The starting design was a 119-residue nanobody modelled against a C40 family peptidase.

Target sequence: MASAIINTAKSYLNVPYVWGGTSVQGFDCSGFIQYVYGKHGVTLPRVTSDQYNAGTAISKSSLKPGDLVFFETYKPGASHVGIYLGNNQFIHASSGAGKVIISNLTSTYYTEHYIGSRRVLK

Starting nanobody: QVQLQESGGGLVQSGGSLRLSCAASRNDVKFILMGWYRQAPGNQRELVASIFISGEIYYVDSVKGRFTISRDIAENTVYLQMNSLNPEDTAVYYCKGTSFRSGGEYDYWGKGTQVTVSS

Modelled complex:
């Protein structure tokens, strides 16, 4: 399950970031998550803060590929989300990059903004 | 290296207004997100308002309708118009900018400007 989801997520690398986007023509951060997991029968909420309440809470040290990683950015609480790939990498629709990219969980920025993780796969 | 500089703080009576400005020292660092934070004595620094380069805006509930964030992208400047001030708004106000550059996202903080609202 996790490998299939990750392969799907990677197939959308460089898809443009669009605020409110939920399709292959453009994604925002939570729309990307909902779309990718939905293709594999995993129904997740539309908004990041609700996704932060899905599944089981996972500590950073227990992360596995396919877990969701959450950050606090433009507003209080969970406001950005990505898919953990392993090796301290995650894939996400980034407003900064303007597109779906892979970033490092250990960068100063993402270390400082990290707020938690969720496992939504069995 | 880019520096953020706040101005416009000061002493104002309750019900008054202030306009904060925050200018970047360089125009060649593009900020994808800018925001205003505040810290009252004994409290944690808290977000007040933020604005994306795309124009999307967020306000915390306690300032909605009273504060307005705006930015001048060409001048790399962000503003906070603060109306209907009350003593609970007393804090050091900090400007923050987030850039996207090679190597990823980077946060930059201003040094802060004091806002004091007297009763």
């Amino acid at each position: 399950m996790a490998s299939a989801i990750i392969n799907t997520a990677k197939s959308y690398l460089n898809v443009p970031y669009v605020w409110g986007g939920t399709s292959v023509q453009g994604f925002d951060c939570s729309g990307f998550i909902q779309y990718v997991y939905g293709k594999h029968g995993v129904t997740l909420p539309r908004v990041t803060s609700d996704q932060y309440n899905a599944g089981t809470a996972i500590s950073k040290s227990s992360l596995k590929p396919g877990d969701l990683v959450f950050f606090e950015t433009y507003k209080p609480g969970a406001s950005h989300v990505g898919i953990y790939l392993g090796n301290n990498q995650f894939i996400h629709a980034s407003s900064g990059a303007g597109k779906v990219i892979i970033s490092n969980l250990t960068s100063t920025y993402y270390t400082e903004h990290y707020i938690g993780s969720r496992r939504v796969l069995k | 290296q880019v520096q953020l500089q706040e101005s416009g703080g000061g002493l104002v009576q309750s019900g008054g207004s202030l306009r904060l400005s925050c200018a970047a020292s360089r125009n060649d660092v593009k900020f994808i997100l800018m925001g205003w934070y505040r810290q009252a004595p004994g409290n944690q620094r808290e977000l007040v308002a933020s604005i994306f380069i795309s124009g999307e805006i967020y306000y915390v509930d306690s300032v909605k309708g009273r504060f307005t964030i705006s930015r001048d992208i060409a001048e790399n400047t962000v503003y906070l118009q603060m109306n209907s001030l009350n003593p609970e708004d007393t804090a050091v106000y900090y400007c923050k900018g987030t850039s996207f550059r090679s190597g990823g996202e980077y946060d930059y903080w201003g040094k802060g400007t004091q806002v004091t609202v007297s009763s």

Residues are numbered sequentially along each chain, not by an antibody scheme. All structures and effects here were computed, with outcomes drawn from comparing predicted interfaces rather than from measurements.

The nanobody's CDR1, CDR2 and framework mostly met target loops. Its L33 and F52 lay against target Y74, and its S50 hydrogen-bonded to that tyrosine's backbone. Binder F52 and E56 touched target W19, binder L47 and Y58 met K75, and Y58 also reached P76. Binder I32 rested on target G96.

In CDR3, F100 covered target G96, A97 and I101, while T98, E105 and D107 gathered around the target's helical Y109. E105 also leaned on target Y110 and hydrogen-bonded to it and S94. D107 hydrogen-bonded to target H113, close to the similarly charged E112.

## Design 1: E56→Y + F100→S

E56→Y + F100→S scored far below the starting design, the initial template. Binder E56 had touched target W19 and F100 had covered G96, A97 and I101, but the variant could not be placed reliably. Serine offers little to a nonpolar patch, although either mutation could have been responsible.

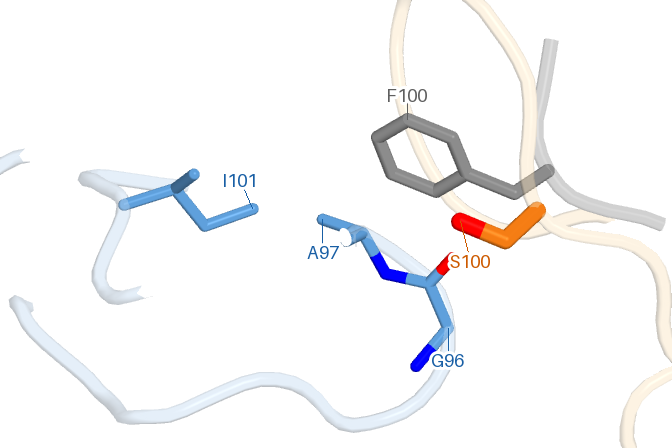
F100→S beside target G96, A97 and I101, with the old side chain gray, the new one orange and target residues blue. Dashes in these pictures mark polar contacts in a single prediction; some don't hold up in repeat predictions, and the text doesn't count them.

## Design 2: L33→F

L33→F was expected to enhance affinity and became the template. Like the leucine, the new CDR1 ring lay against target Y74. Elsewhere, binder F52 gained contact with target S95, and binder S54 with W19, so the benefit may have come partly from how CDR2 settled.

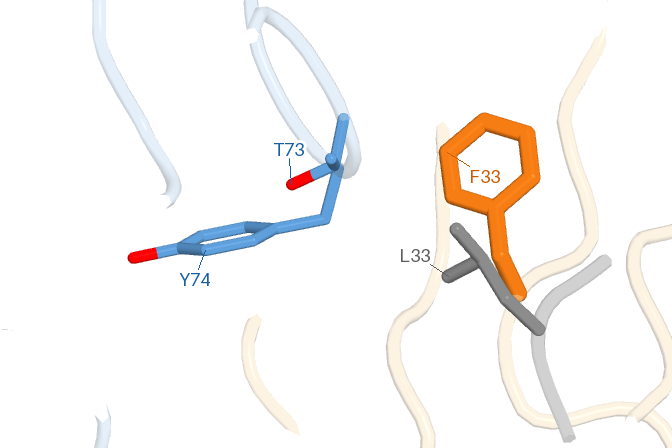
L33→F next to target T73 and Y74.

## Design 3: F100→Y + E105→I

For F100→Y + E105→I, the predicted effect was strongly negative, with no dependable binding pose. One mutation added a hydroxyl to the ring over target G96, A97 and I101. The other replaced the glutamate beside target Y109 and Y110 with a branched hydrocarbon. This pair alone could not separate their effects.

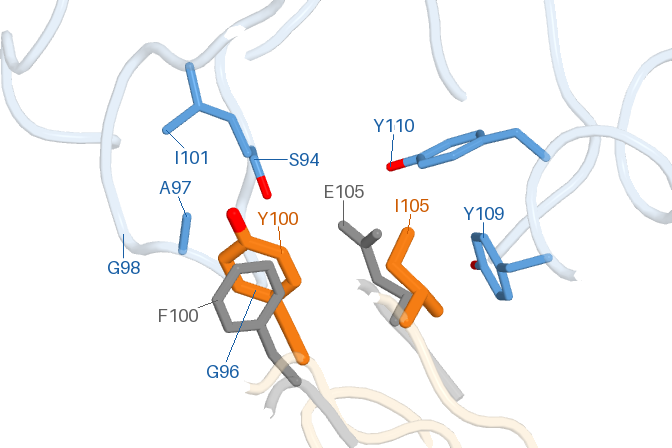
F100→Y + E105→I laid onto the earlier pose, near target G96, A97, I101, Y109 and Y110.

## Design 4: D107→R

D107→R made the nanobody much less likely to bind, by the model. A positive charge might seem attractive near target E112, but the aspartate had also contacted Y109 and hydrogen-bonded to H113. The variant's placement was uncertain; arginine may have been too long, and unsuited to replacing that bond.

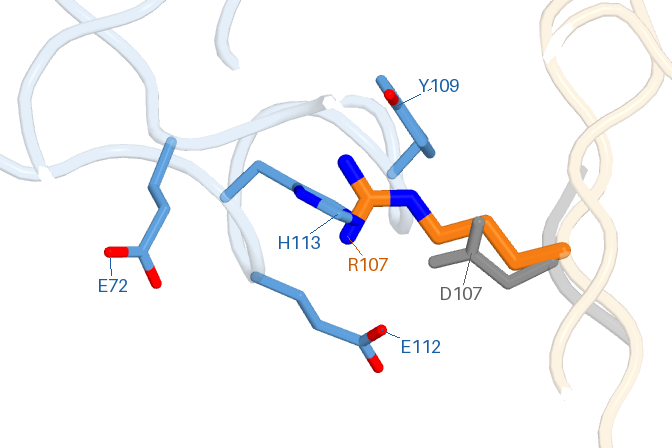
D107→R overlaid on the earlier pose, with target E72, Y109, E112 and H113.

## Design 5: I32→H + S99→A

I32→H + S99→A scored above the template, and both mutations were carried forward alongside F33. Binder H32 rested on target G96 as isoleucine had, while position 99 had no consistent target contact before or after. Binder E105 even lost its hydrogen bond to target Y110. These contacts did not explain the gain, and neither mutation can be credited alone.

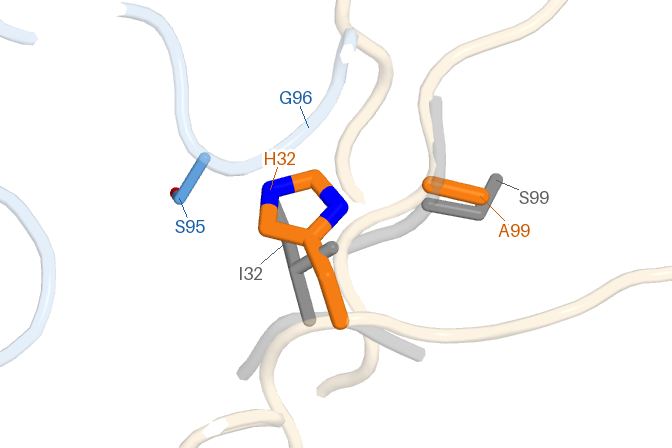
I32→H + S99→A with target S95 and G96.

## Design 6: Y106→F

Y106→F left predicted affinity essentially unchanged and was not kept. Either ring at this CDR3 position only grazed target Y109, which suggests that the hydroxyl contributed little to the interface.

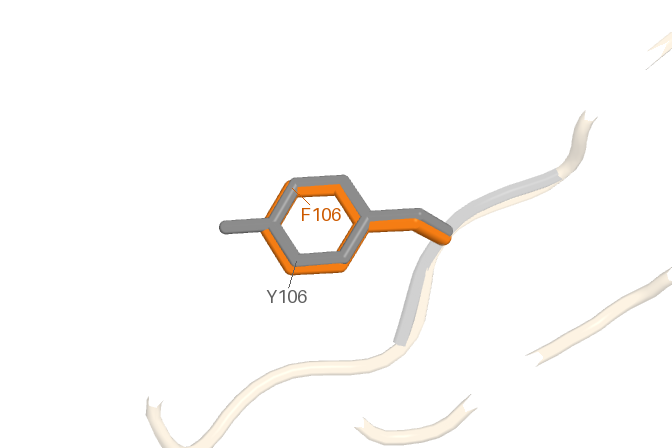
Y106→F, with no target residue close enough to be drawn.

## Design 7: S50→R

S50→R was expected to reduce affinity sharply. The small CDR2 serine had hydrogen-bonded to the backbone of target Y74, whereas the arginine variant yielded no trustworthy pose. So close an approach to the target's main chain probably left little room for a long side chain.

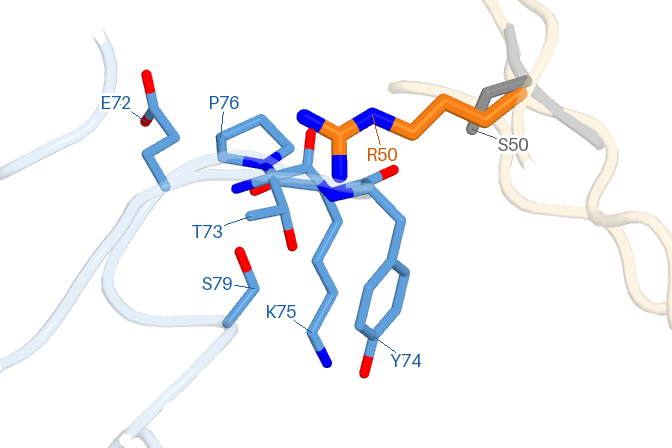
S50→R superimposed on the earlier pose, by target T73, Y74, K75 and P76.

## Design 8: F33→M + E105→V

F33→M + E105→V scored well below the template, and the model could not settle on a complex. Binder F33 had met target Y74, and E105 had lain against Y109 and Y110. Methionine is nonpolar but flexible, while valine is shorter than glutamate and uncharged. Either change, or both, might have mattered.

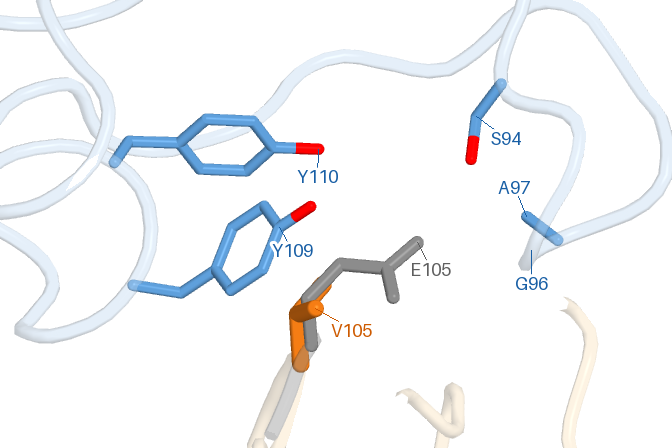
E105→V laid onto the earlier pose, near target S94, Y109 and Y110.

## Design 9: F100→L

The predicted effect of F100→L was heavily negative. With the ring gone from target G96, A97 and I101, the nanobody had no reliable placement. Leucine is also hydrophobic, so the patch seemed to need more than that, perhaps a broad, flat face against the loop.

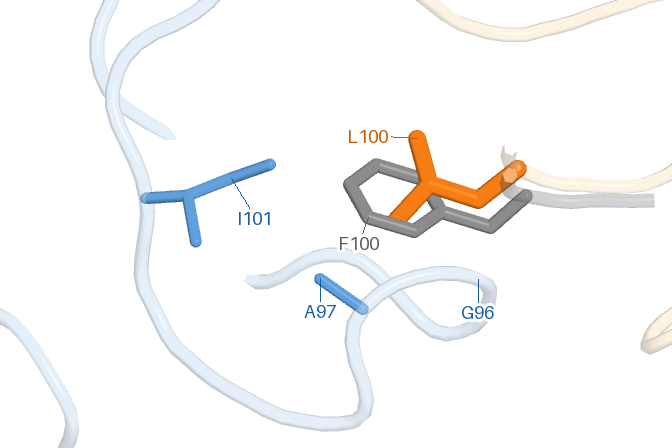
F100→L beside target G96, A97 and I101.

## Design 10: E105→G

With E105→G, the model made binding far less likely and gave no convincing pose. Glycine removed the side chain that had rested on target Y109 and Y110, and may also have loosened CDR3. Changing this position alone was enough for a large predicted loss.

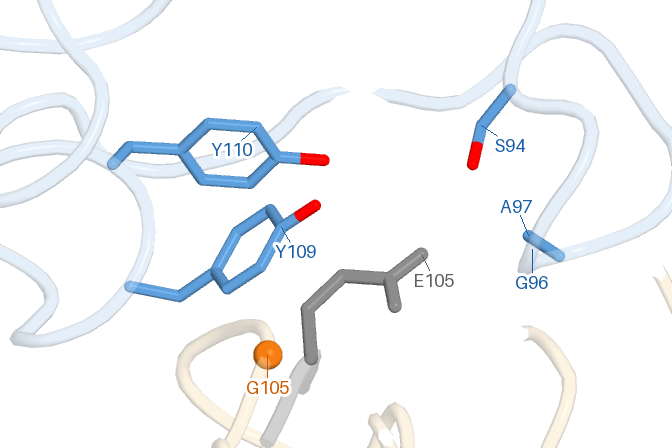
E105→G with target S94, Y109 and Y110.

## Design 11: D107→E

D107→E scored far below the template. Glutamate kept the contact with target Y109 and the hydrogen bond to H113, added packing against H113, and remained near the negative E112. The contacts therefore offered no clear explanation. Since arginine had also fared poorly, aspartate's short reach may have been important.

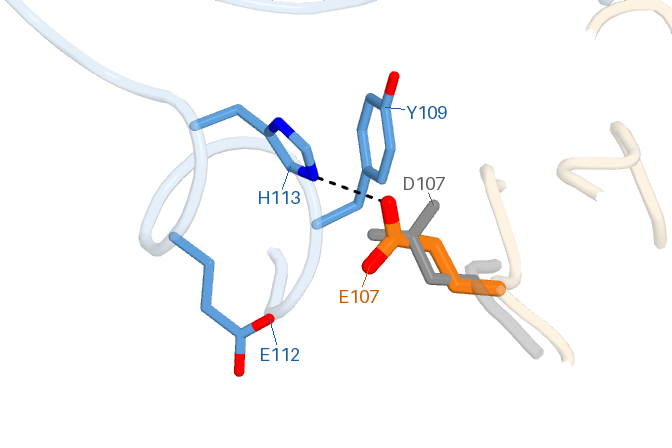
D107→E among target Y109, E112 and H113.

## Design 12: E105→W

E105→W was expected to reduce affinity greatly. A large ring might in principle stack on target Y109 and Y110, where glutamate had sat, but no credible pose emerged. With both glycine and tryptophan disfavored, the site appeared to depend on glutamate's particular shape or charge.

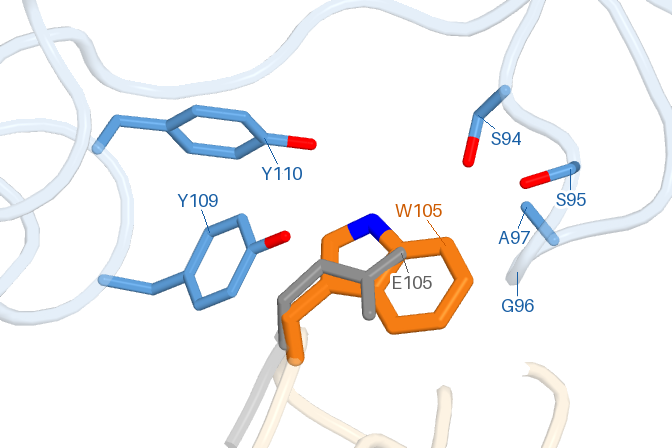
E105→W overlaid on the earlier pose, near target S94, Y109 and Y110.

## Design 13: F33→L + F100→Y

F33→L + F100→Y had a positive predicted effect and became the template, retaining H32 and A99. The restored leucine still met target Y74, and Y100 covered G96, A97 and I101 as phenylalanine had. Binder S50 gained packing against target Y74, while binder S54 lost touch with W19.

The gain belonged to the pair, as neither mutation was tested alone. Tyrosine could evidently be accommodated at 100, which made E105→I the likelier problem in design 3, although the background differed.

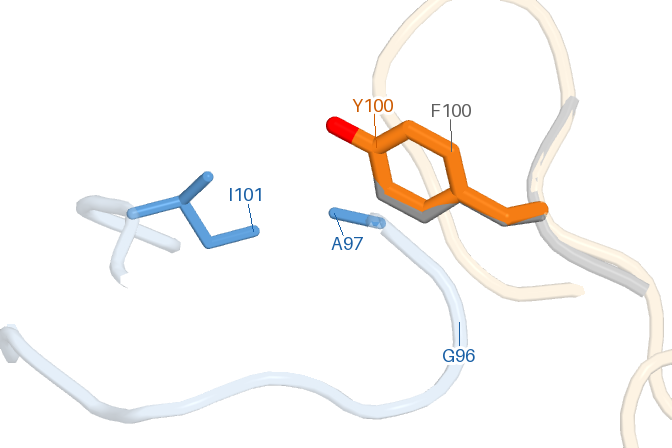
F100→Y over target G96, A97 and I101.

## Design 14: S50→L + E105→S

By the model, S50→L + E105→S was much less likely to bind, and its position on the target was unresolved. Leucine lacked the hydroxyl of binder S50, which had bonded to target Y74's backbone. Serine at 105 offered less reach toward target Y109 and Y110. Both positions had been sensitive individually, so both may have contributed.

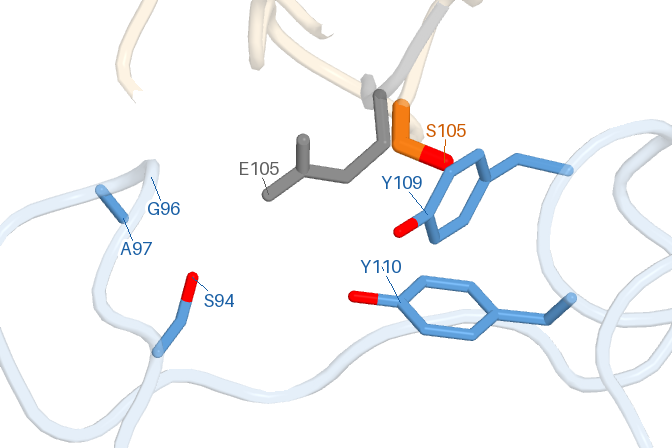
E105→S superimposed on the earlier pose, with target S94, Y109 and Y110.

## Design 15: Y58→R + Y100→F

Y58→R + Y100→F scored far below the template and could not be placed with confidence. Binder Y58 had lain against target K75 and P76, and arginine would bring a positive charge near that lysine. Phenylalanine at 100 had covered target G96, A97 and I101 in earlier templates, so Y58→R was the stronger suspect, though it was never isolated.

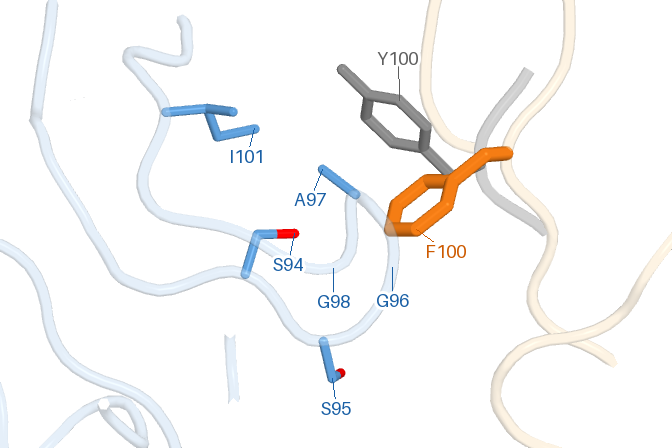
Y100→F laid onto the earlier pose, near target G96, A97 and I101.

## The final design and the target's preferences

Design 13 was the best overall, scoring far above the start with a confidently predicted interface. Its net mutations were I32→H + S99→A + F100→Y.

Final sequence: QVQLQESGGGLVQSGGSLRLSCAASRNDVKFHLMGWYRQAPGNQRELVASIFISGEIYYVDSVKGRFTISRDIAENTVYLQMNSLNPEDTAVYYCKGTAYRSGGEYDYWGKGTQVTVSS

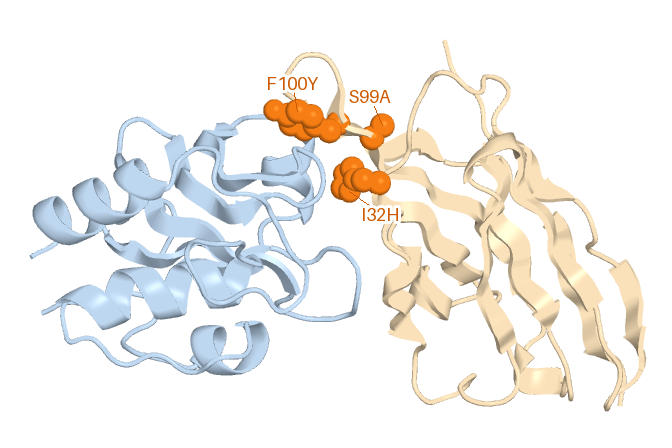
The whole final complex, with the target pale blue, the binder pale orange and side chains that differ from the start as orange spheres.

Around the target's Y74 loop, the predictions favored a small hydrogen-bonding serine at binder position 50 and a hydrophobic leucine or phenylalanine at 33. Binder F52, which was never varied, spanned target W19, Y74 and S95. Y58 seemed worth keeping against target K75 and P76, on the evidence of one paired design.

Over target G96, A97 and I101, they favored an aromatic ring at binder position 100. Binder H32, touching target S95 and G96 in the final model, was favored together with A99. At the target's helical patch, they favored glutamate at 105 against Y109 and Y110, and aspartate at 107 bonded to H113, despite nearby E112.

The predictions argued against bulk at 50, a nonaromatic side chain at 100, a longer one at 107, and every replacement tried at 105. Even conservative swaps such as F100→L and D107→E carried large predicted costs, so side-chain shape appeared to matter as well as general chemistry.